Mutating a nanobody against a DUF4031 domain-containing protein

The binder covers a surface of the DUF4031 domain-containing protein made of strands, flanking loops and parts of helices, where aromatic and aliphatic side chains lie among acidic residues and arginines. It is a 123-residue nanobody, and numbering runs sequentially along each chain, without an antibody scheme. All structures and binding outcomes here are computed predictions, not measurements.

Target: MTVLVDAAVWKWQGARWAHLVSDESFDELHEFAQRIGKRRLGFQGDHYDVEEVDRHRAVALGAEAVDSRELVRRIREAGLRRRGDKPSWQRVAYAPSGRTLDLGSRLVAFGDSGMRLRAMLPFVRSLDQASRSGLYVDDQYLVMLFDWVGPEAVVELEGIDRVWAGEPRADGERSLELFVRR

Starting binder: EVQLVESGGGLVQPGGSLRLSCAASGFTISSYRMSWVRQAPGKGLEWIGTILKSGSTYYNPSLKSLVTISRDNSKNTLYLQMNSLRAEDTATYYCAAFQDGGDFNSSSGNSYWGQGTTVTVSS

This is the structural model for those sequences.
Amino acid sequence: MTVLVDAAVWKWQGARWAHLVSDESFDELHEFAQRIGKRRLGFQGDHYDVEEVDRHRAVALGAEAVDSRELVRRIREAGLRRRGDKPSWQRVAYAPSGRTLDLGSRLVAFGDSGMRLRAMLPFVRSLDQASRSGLYVDDQYLVMLFDWVGPEAVVELEGIDRVWAGEPRADGERSLELFVRR
Amino acid sequence: EVQLVESGGGLVQPGGSLRLSCAASGFTISSYRMSWVRQAPGKGLEWIGTILKSGSTYYNPSLKSLVTISRDNSKNTLYLQMNSLRAEDTATYYCAAFQDGGDFNSSSGNSYWGQGTTVTVSS
Repeated sequence: MTVLVDAAVWKWQGARWAHLVSDESFDELHEFAQRIGKRRLGFQGDHYDVEEVDRHRAVALGAEAVDSRELVRRIREAGLRRRGDKPSWQRVAYAPSGRTLDLGSRLVAFGDSGMRLRAMLPFVRSLDQASRSGLYVDDQYLVMLFDWVGPEAVVELEGIDRVWAGEPRADGERSLELFVRR
Repeated sequence: EVQLVESGGGLVQPGGSLRLSCAASGFTISSYRMSWVRQAPGKGLEWIGTILKSGSTYYNPSLKSLVTISRDNSKNTLYLQMNSLRAEDTATYYCAAFQDGGDFNSSSGNSYWGQGTTVTVSS
């Protein structure tokens, strides 16, 4: 395993942040990120940003702590440096916890891809206590996201191009992200 | 200004019980998800459980039979009851509050953590 994390030194909104990378492959990085509960939407082209609490968990799960210079050197030597590949997700709908978001009406605007996600709403609402929900787009995908604290969602989701179900984060919250191609 | 202060830690014998408190100021705890998380020496953070705004509770399955989370909204205080304590329960125990509306490329944009209280389980 060759997942690396640097020091959590940059500050944002009361937390310290570090970078999580792999010097072997993006597939390794994504699998590791899922184990620490990162959202797939958070991928920044060649890394995930992790706050200090997630950094501690990453190290406990076997990530190698290195300084930032070594981190960049290792991903560059592995051919995995992708400064220009950051995603451009646009948030088109959002509900904070305790509010109901009418995703159904918003999804109609996206034609067939929206209808594929709309068909999933009765199932995901049966997860009960969605903490947050949102709808995101980029050039390739329409994504419906749910965050919650509760049991694992075991879903058989026909008509969905990618399902991302992260392991619980340090605070017990989970994420479910449903991707459909536009 | 938001502050979370844990208390009630200390030395306890194996098989014993302990109740931890987390006093919150600067916000109303019933408006937030509140969690207990622990860190054993040399280990990563381990989630214990969470109480939602609604009052519903969820627990780490490995700890579910040993712990109970509650809150007293009139005292703005979160509690963790721990029973049948073992040496492996020795850790620093943190309470945390989580806001909605964080950046989706991150875990949560606005989380508040206490400084922790230490529990040592030893004969």

Each mutant is made from, and compared with, the working design, which is initially the starting binder.

1. Introducing R33Q and D100F into the binder decreases its predicted affinity for the target. Binder R33, in CDR1, forms salt bridges with target D171 and E173, though it lies near the like-charged R132. Binder D100, in CDR3, pairs with that arginine and hydrogen-bonds to target S97. The mutant cannot be placed reliably, plausibly because glutamine and phenylalanine lack these complementary charges.

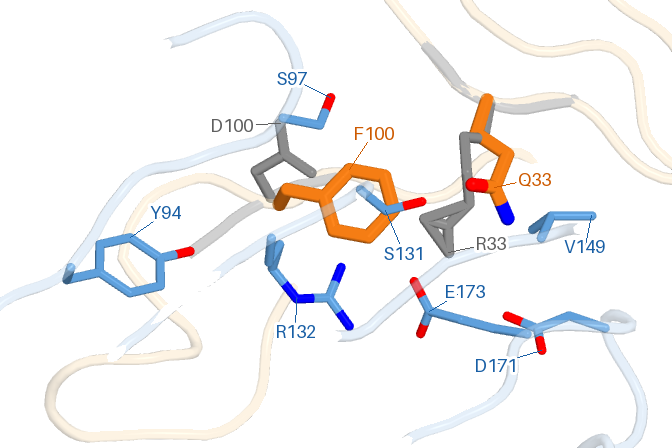
R33Q and D100F near target S97, R132, D171 and E173, with old side chains gray, new ones orange and target residues blue. Here and below, any dashes link polar atoms that lie close in one sampled model; the text goes by what most predictions agree on, which may be fewer bonds.

2. With L52G and D103T, the binder is predicted to hold the target less avidly. In the working design, CDR2 residue L52 rests against target V149, and CDR3 residue D103 against target W12. Glycine gives up a hydrophobic side chain and threonine a charge, but without a dependable model of the complex, neither can be singled out.

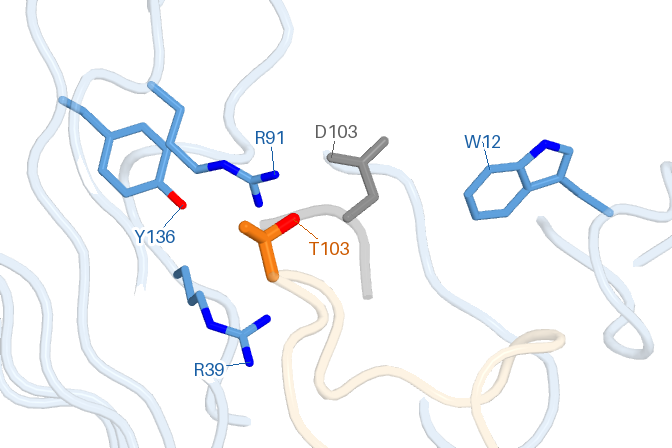
D103T beside target W12, R39, R91 and Y136.

3. The L52T, Y58L, N105Y mutant is one to drop: it is modelled to bind worse. Binder L52 and Y58 both cover target V149, with Y58 extending over G150 and P151, while binder N105 only grazes the region around target L41. The new contacts are uncertain. Smaller CDR2 side chains may cover the nonpolar patch less well, or the added tyrosine may crowd CDR3.

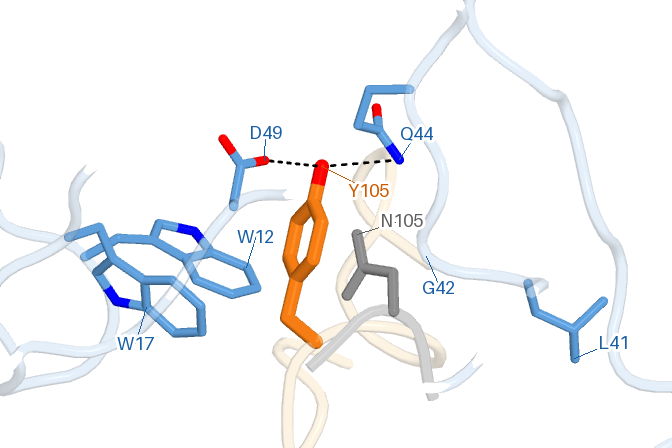
N105Y with target L41, G42, Q44 and D49.

4. The computed outcome of S35R and S107R is a loss of binding. Binder S35, in CDR1, hydrogen-bonds to the backbone of target D171, and the backbone of binder S107, in CDR3, bonds to target R39. Long, charged arginines may not fit where these serines sit, although no trustworthy arrangement emerges to show it.

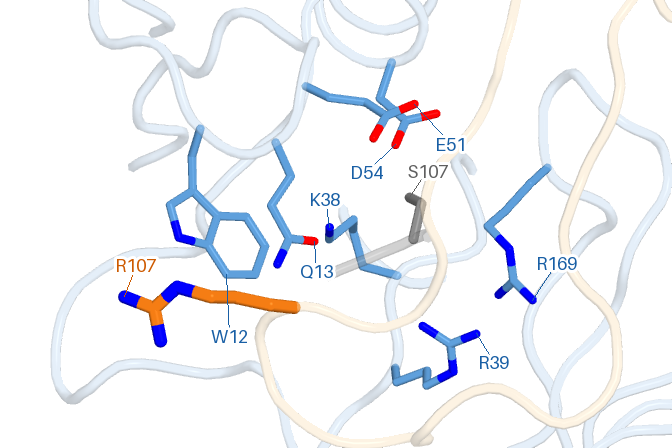
S107R among target W12, R39, E51, D54 and R169.

5. T50K, Y58W and G101Y in the binder are expected to lower affinity. Binder T50 touches target V149 and hydrogen-bonds to the D171 backbone, binder Y58 lies over the V149 loop, and binder G101 skims target Y94 and R132. Every replacement is larger, so crowding is a reasonable guess for why the mutant finds no convincing fit.

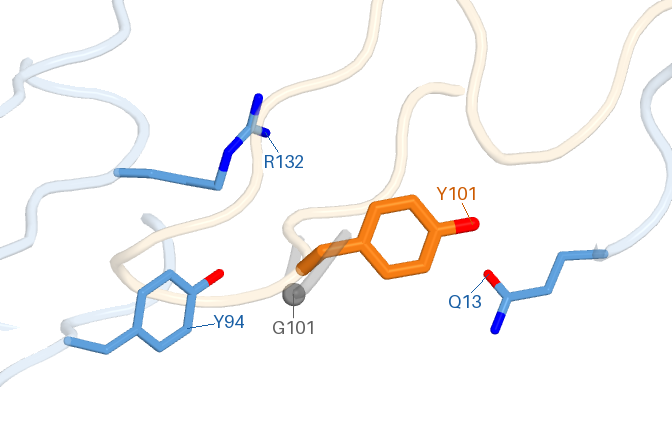
G101Y near target Q13, Y94 and R132.

6. Against the working design, the predicted outcome for R33F and D100M is a loss. As in mutant 1, the binder gives up the charges that pair with target D171, E173 and R132, and its placement becomes uncertain. A similar result from different neutral replacements suggests that at least one of the original polar side chains matters.

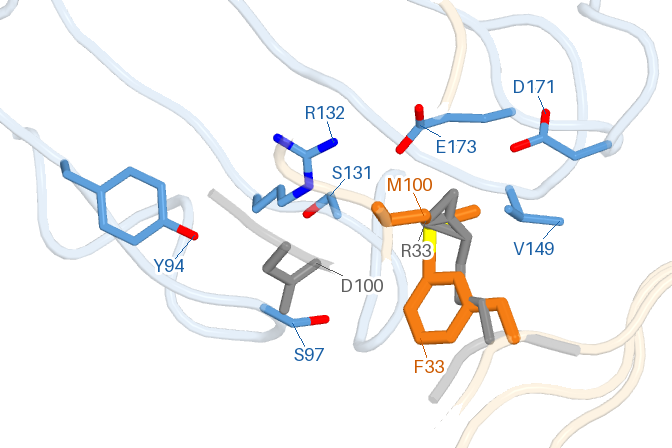
R33F and D100M with target S97, R132, D171 and E173.

7. Introducing Y58W, D100V and N110L reduces the binder's computed affinity. Valine cannot reproduce the side-chain bonds from binder D100 to target S97 and R132, and tryptophan enlarges the ring that meets target V149. Binder N110 hardly reaches target Q13. The new interface is unresolved, but losing the aspartate is a suspect shared with mutants 1 and 6.

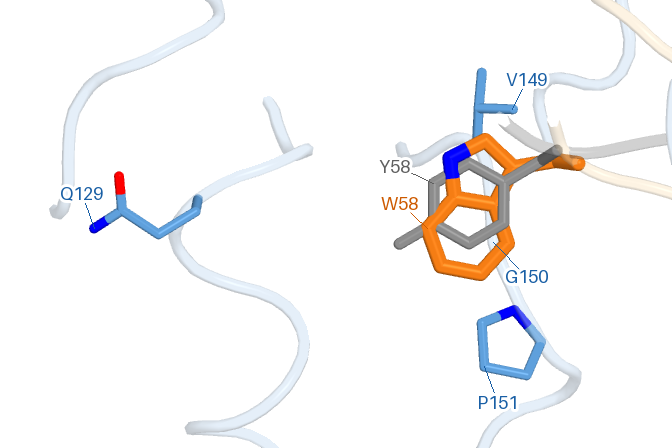
Y58W beside target V149, G150 and P151.

8. With N105S, S107P and S108K, the binder is predicted to bind much as before. Binder S105 now meets target L41 and W89, while P107 trades a backbone bond to target R39 for contact with W10, W12, W17 and D49. Binder K108 reaches target W17 but also nears the positive R169, and binder F104 gains contacts with the target's strands. Repulsion and the lost bond may offset the added packing. The working design stays.

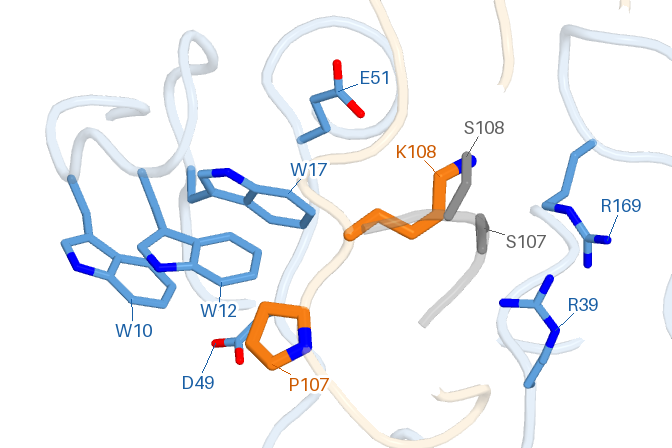
S107P and S108K among target W10, W12, W17, D49 and R169.

9. The Y58F, S107Y mutant is set aside, with weaker predicted binding. Binder position 58, beside target V149, loses only a hydroxyl, whereas position 107, whose backbone bonds to target R39, gains a large ring. Bulk at 107 could be the trouble, but the modelled complex is too uncertain to tell.

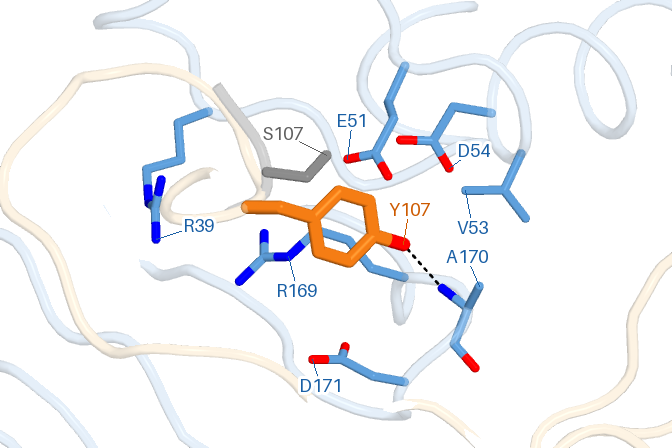
S107Y near target R39, E51, D54 and R169.

10. The outcome of F98N and S107E is a predicted gain in binding. In CDR3, F98 lay against target D171, and N98 now hydrogen-bonds to it. Binder position 107 loses its backbone bond to target R39 and merely brushes W17, while binder R33 settles against target E173. A polar partner for D171 may help, though the mutations are not separated. Both enter the working design.

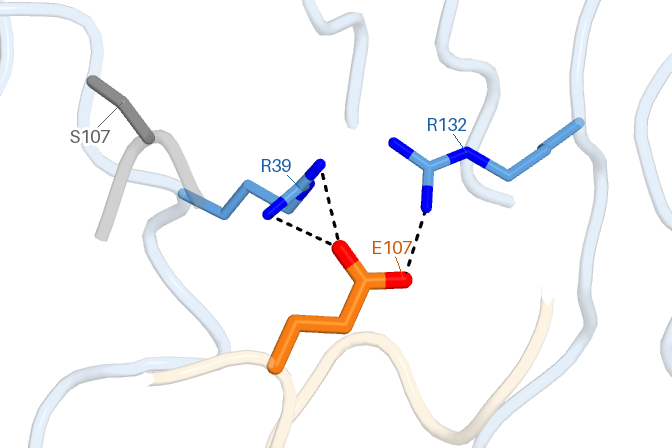
S107E with target R39 and R132.

11. G101I, G109L and S111Y, all in CDR3, are expected to weaken affinity. I101 loses the backbone hydrogen bond that glycine made to target Y94, and Y111 leans on target E51 where serine hydrogen-bonded to it. L109 gains contact with target W12, but the added packing apparently does not repay the lost bonds or glycine's freedom to bend.

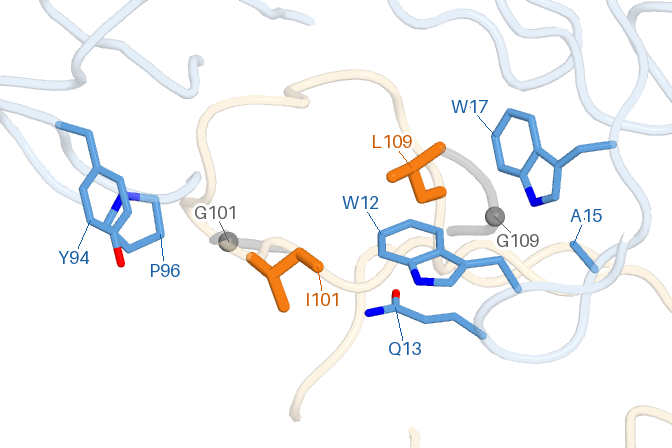
G101I and G109L near target W12, W17, Y94 and P96.

12. Relative to the working design, G101V, N105D and S111D give a large predicted loss. Binder G101 bonds through its backbone to target Y94, binder N105 rests on target W89, and binder S111 hydrogen-bonds to target E51. No credible complex emerges. Aspartate at 111 could repel E51, and a branched residue at 101 could distort the loop, as it may in mutant 11.

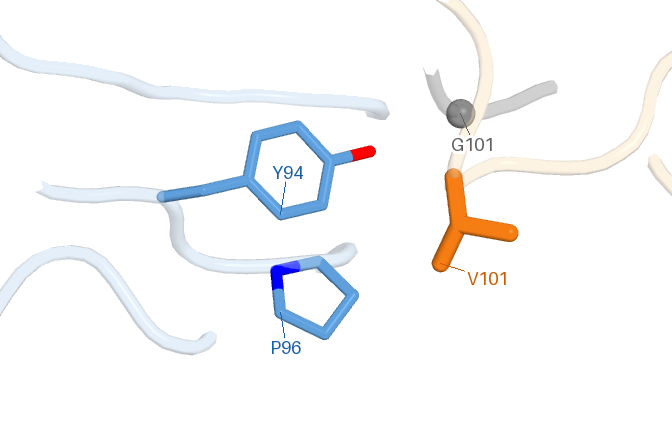
G101V beside target Y94 and P96.

13. Introducing L52V, Y58P and D103H sharply decreases predicted affinity. Binder L52 now has little contact, just grazing target A130, but Y58 still covers target V149 and D103 hydrogen-bonds to target Y136. Proline removes the aromatic ring and may disturb the backbone, while histidine may spoil the hydrogen bond. These remain inferences, since the mutant has no reliable placement.

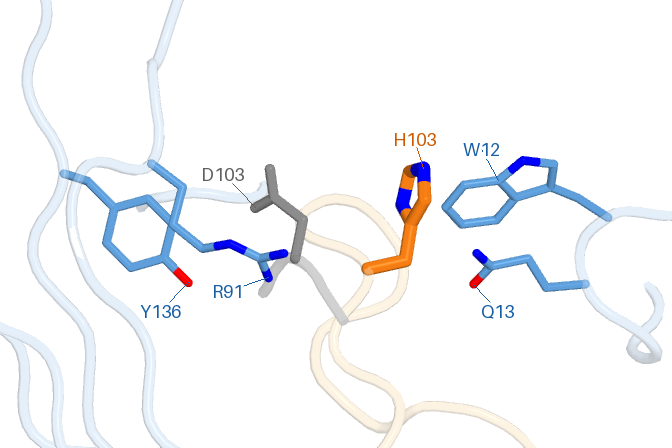
D103H with target W12, Q13, R91 and Y136.

14. With L52N and G109Y, the binder is expected to bind far less avidly. Binder L52 is only marginally in contact with target A130, as is binder G109 with target Q13, W17 and E51, and the mutant's position is undetermined. The contacts do not explain so large a loss, though CDR3 may need a small, flexible residue at 109.

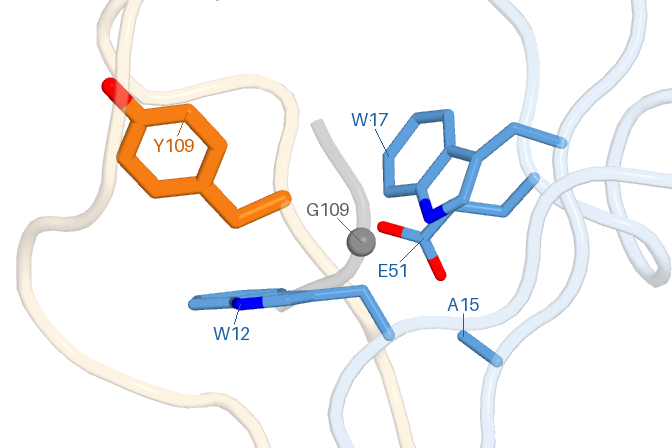
G109Y among target W12, A15, W17 and E51.

15. The N98I, Q99D, E107S mutant is a keeper, with far better predicted binding. Binder I98 exchanges the hydrogen bond to target D171 for packing against D171 and E173. The restored S107 fits against target W17 and hydrogen-bonds to D49, an acid likely to suit serine better than glutamate. Binder D99, like the glutamine before it, scarcely contacts target R132, but may attract it at a distance. Elsewhere, binder R33 and K53 gain hydrogen bonds to target S97, as R33 gives up its D171 salt bridge and close fit to E173, and binder D100 its packing against R132. The mutations share the credit and all enter the working design.

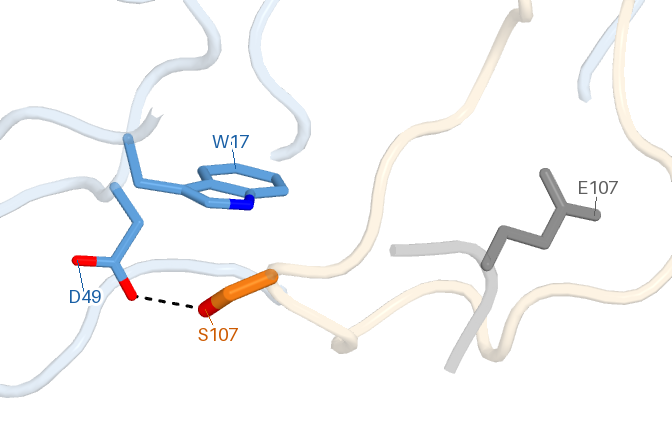
E107S beside target W17 and D49.

16. The modelled outcome of A96K, I98Q and S107G is a loss of binding. Binder K96 forms a salt bridge with target D171, which alanine hardly reached, but Q98 loses the isoleucine's packing. G107 swaps the contacts with target W17 and D49 for a backbone bond to R39, and binder R33 shifts from target S97 back to D171. The new charge pairs seem not to cover these losses.

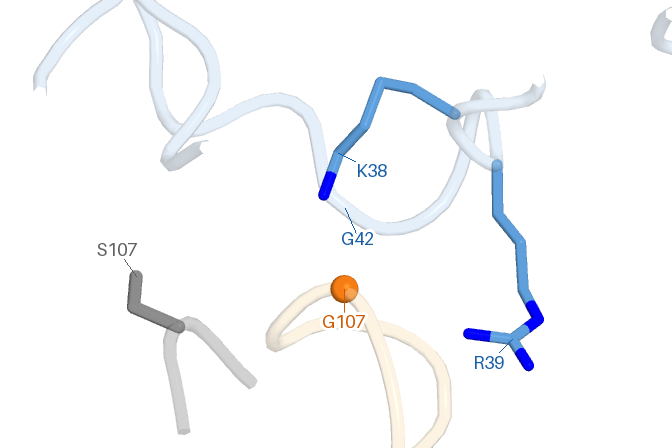
S107G near target K38, R39 and G42.

The best design is mutant 15, which differs from the start only by F98I and Q99D. It is predicted to bind far better than the starting binder, with moderate confidence in the modelled interface.

Final binder: EVQLVESGGGLVQPGGSLRLSCAASGFTISSYRMSWVRQAPGKGLEWIGTILKSGSTYYNPSLKSLVTISRDNSKNTLYLQMNSLRAEDTATYYCAAIDDGGDFNSSSGNSYWGQGTTVTVSS

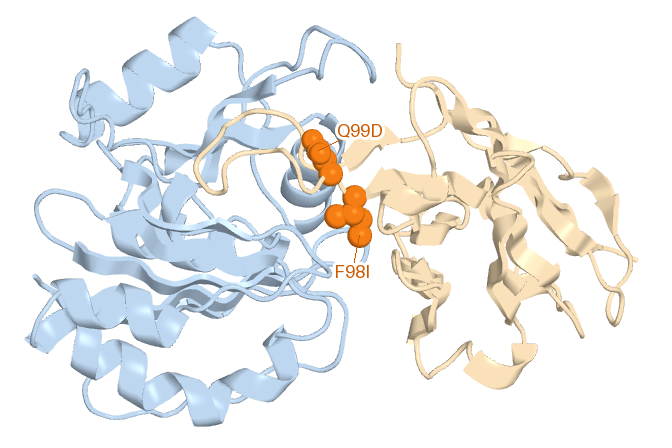
The final complex, with the target pale blue, the binder pale orange and the side chains that differ from the start as orange spheres.

The predictions favor an interface carried mainly by CDR3. An aromatic F104, never itself mutated, lies against target R39 and strand residues including Y94, Y136 and L145. Around it, aspartates at 100 and 103 hydrogen-bond to target S97 and Y136, respectively. The best combination has isoleucine at 98 against the target's D171–E173 loop, aspartate at 99, and a small hydrogen-bonding serine at 107 beside target W17 and D49. Outside CDR3, binder R33 supplies a positive partner for target E173, S35 and W47 hold the backbone of target D171, and W47 and T50 cover target V149.

The predictions disfavor stripping the charges from binder 33 and 100, replacing the glycines at 101 and 109 with bulky residues, and putting long basic side chains at 35 or 50. Mutants altering L52, Y58 or S111 also fare worse. Because every mutant combines mutations, these preferences describe combinations more securely than single residues.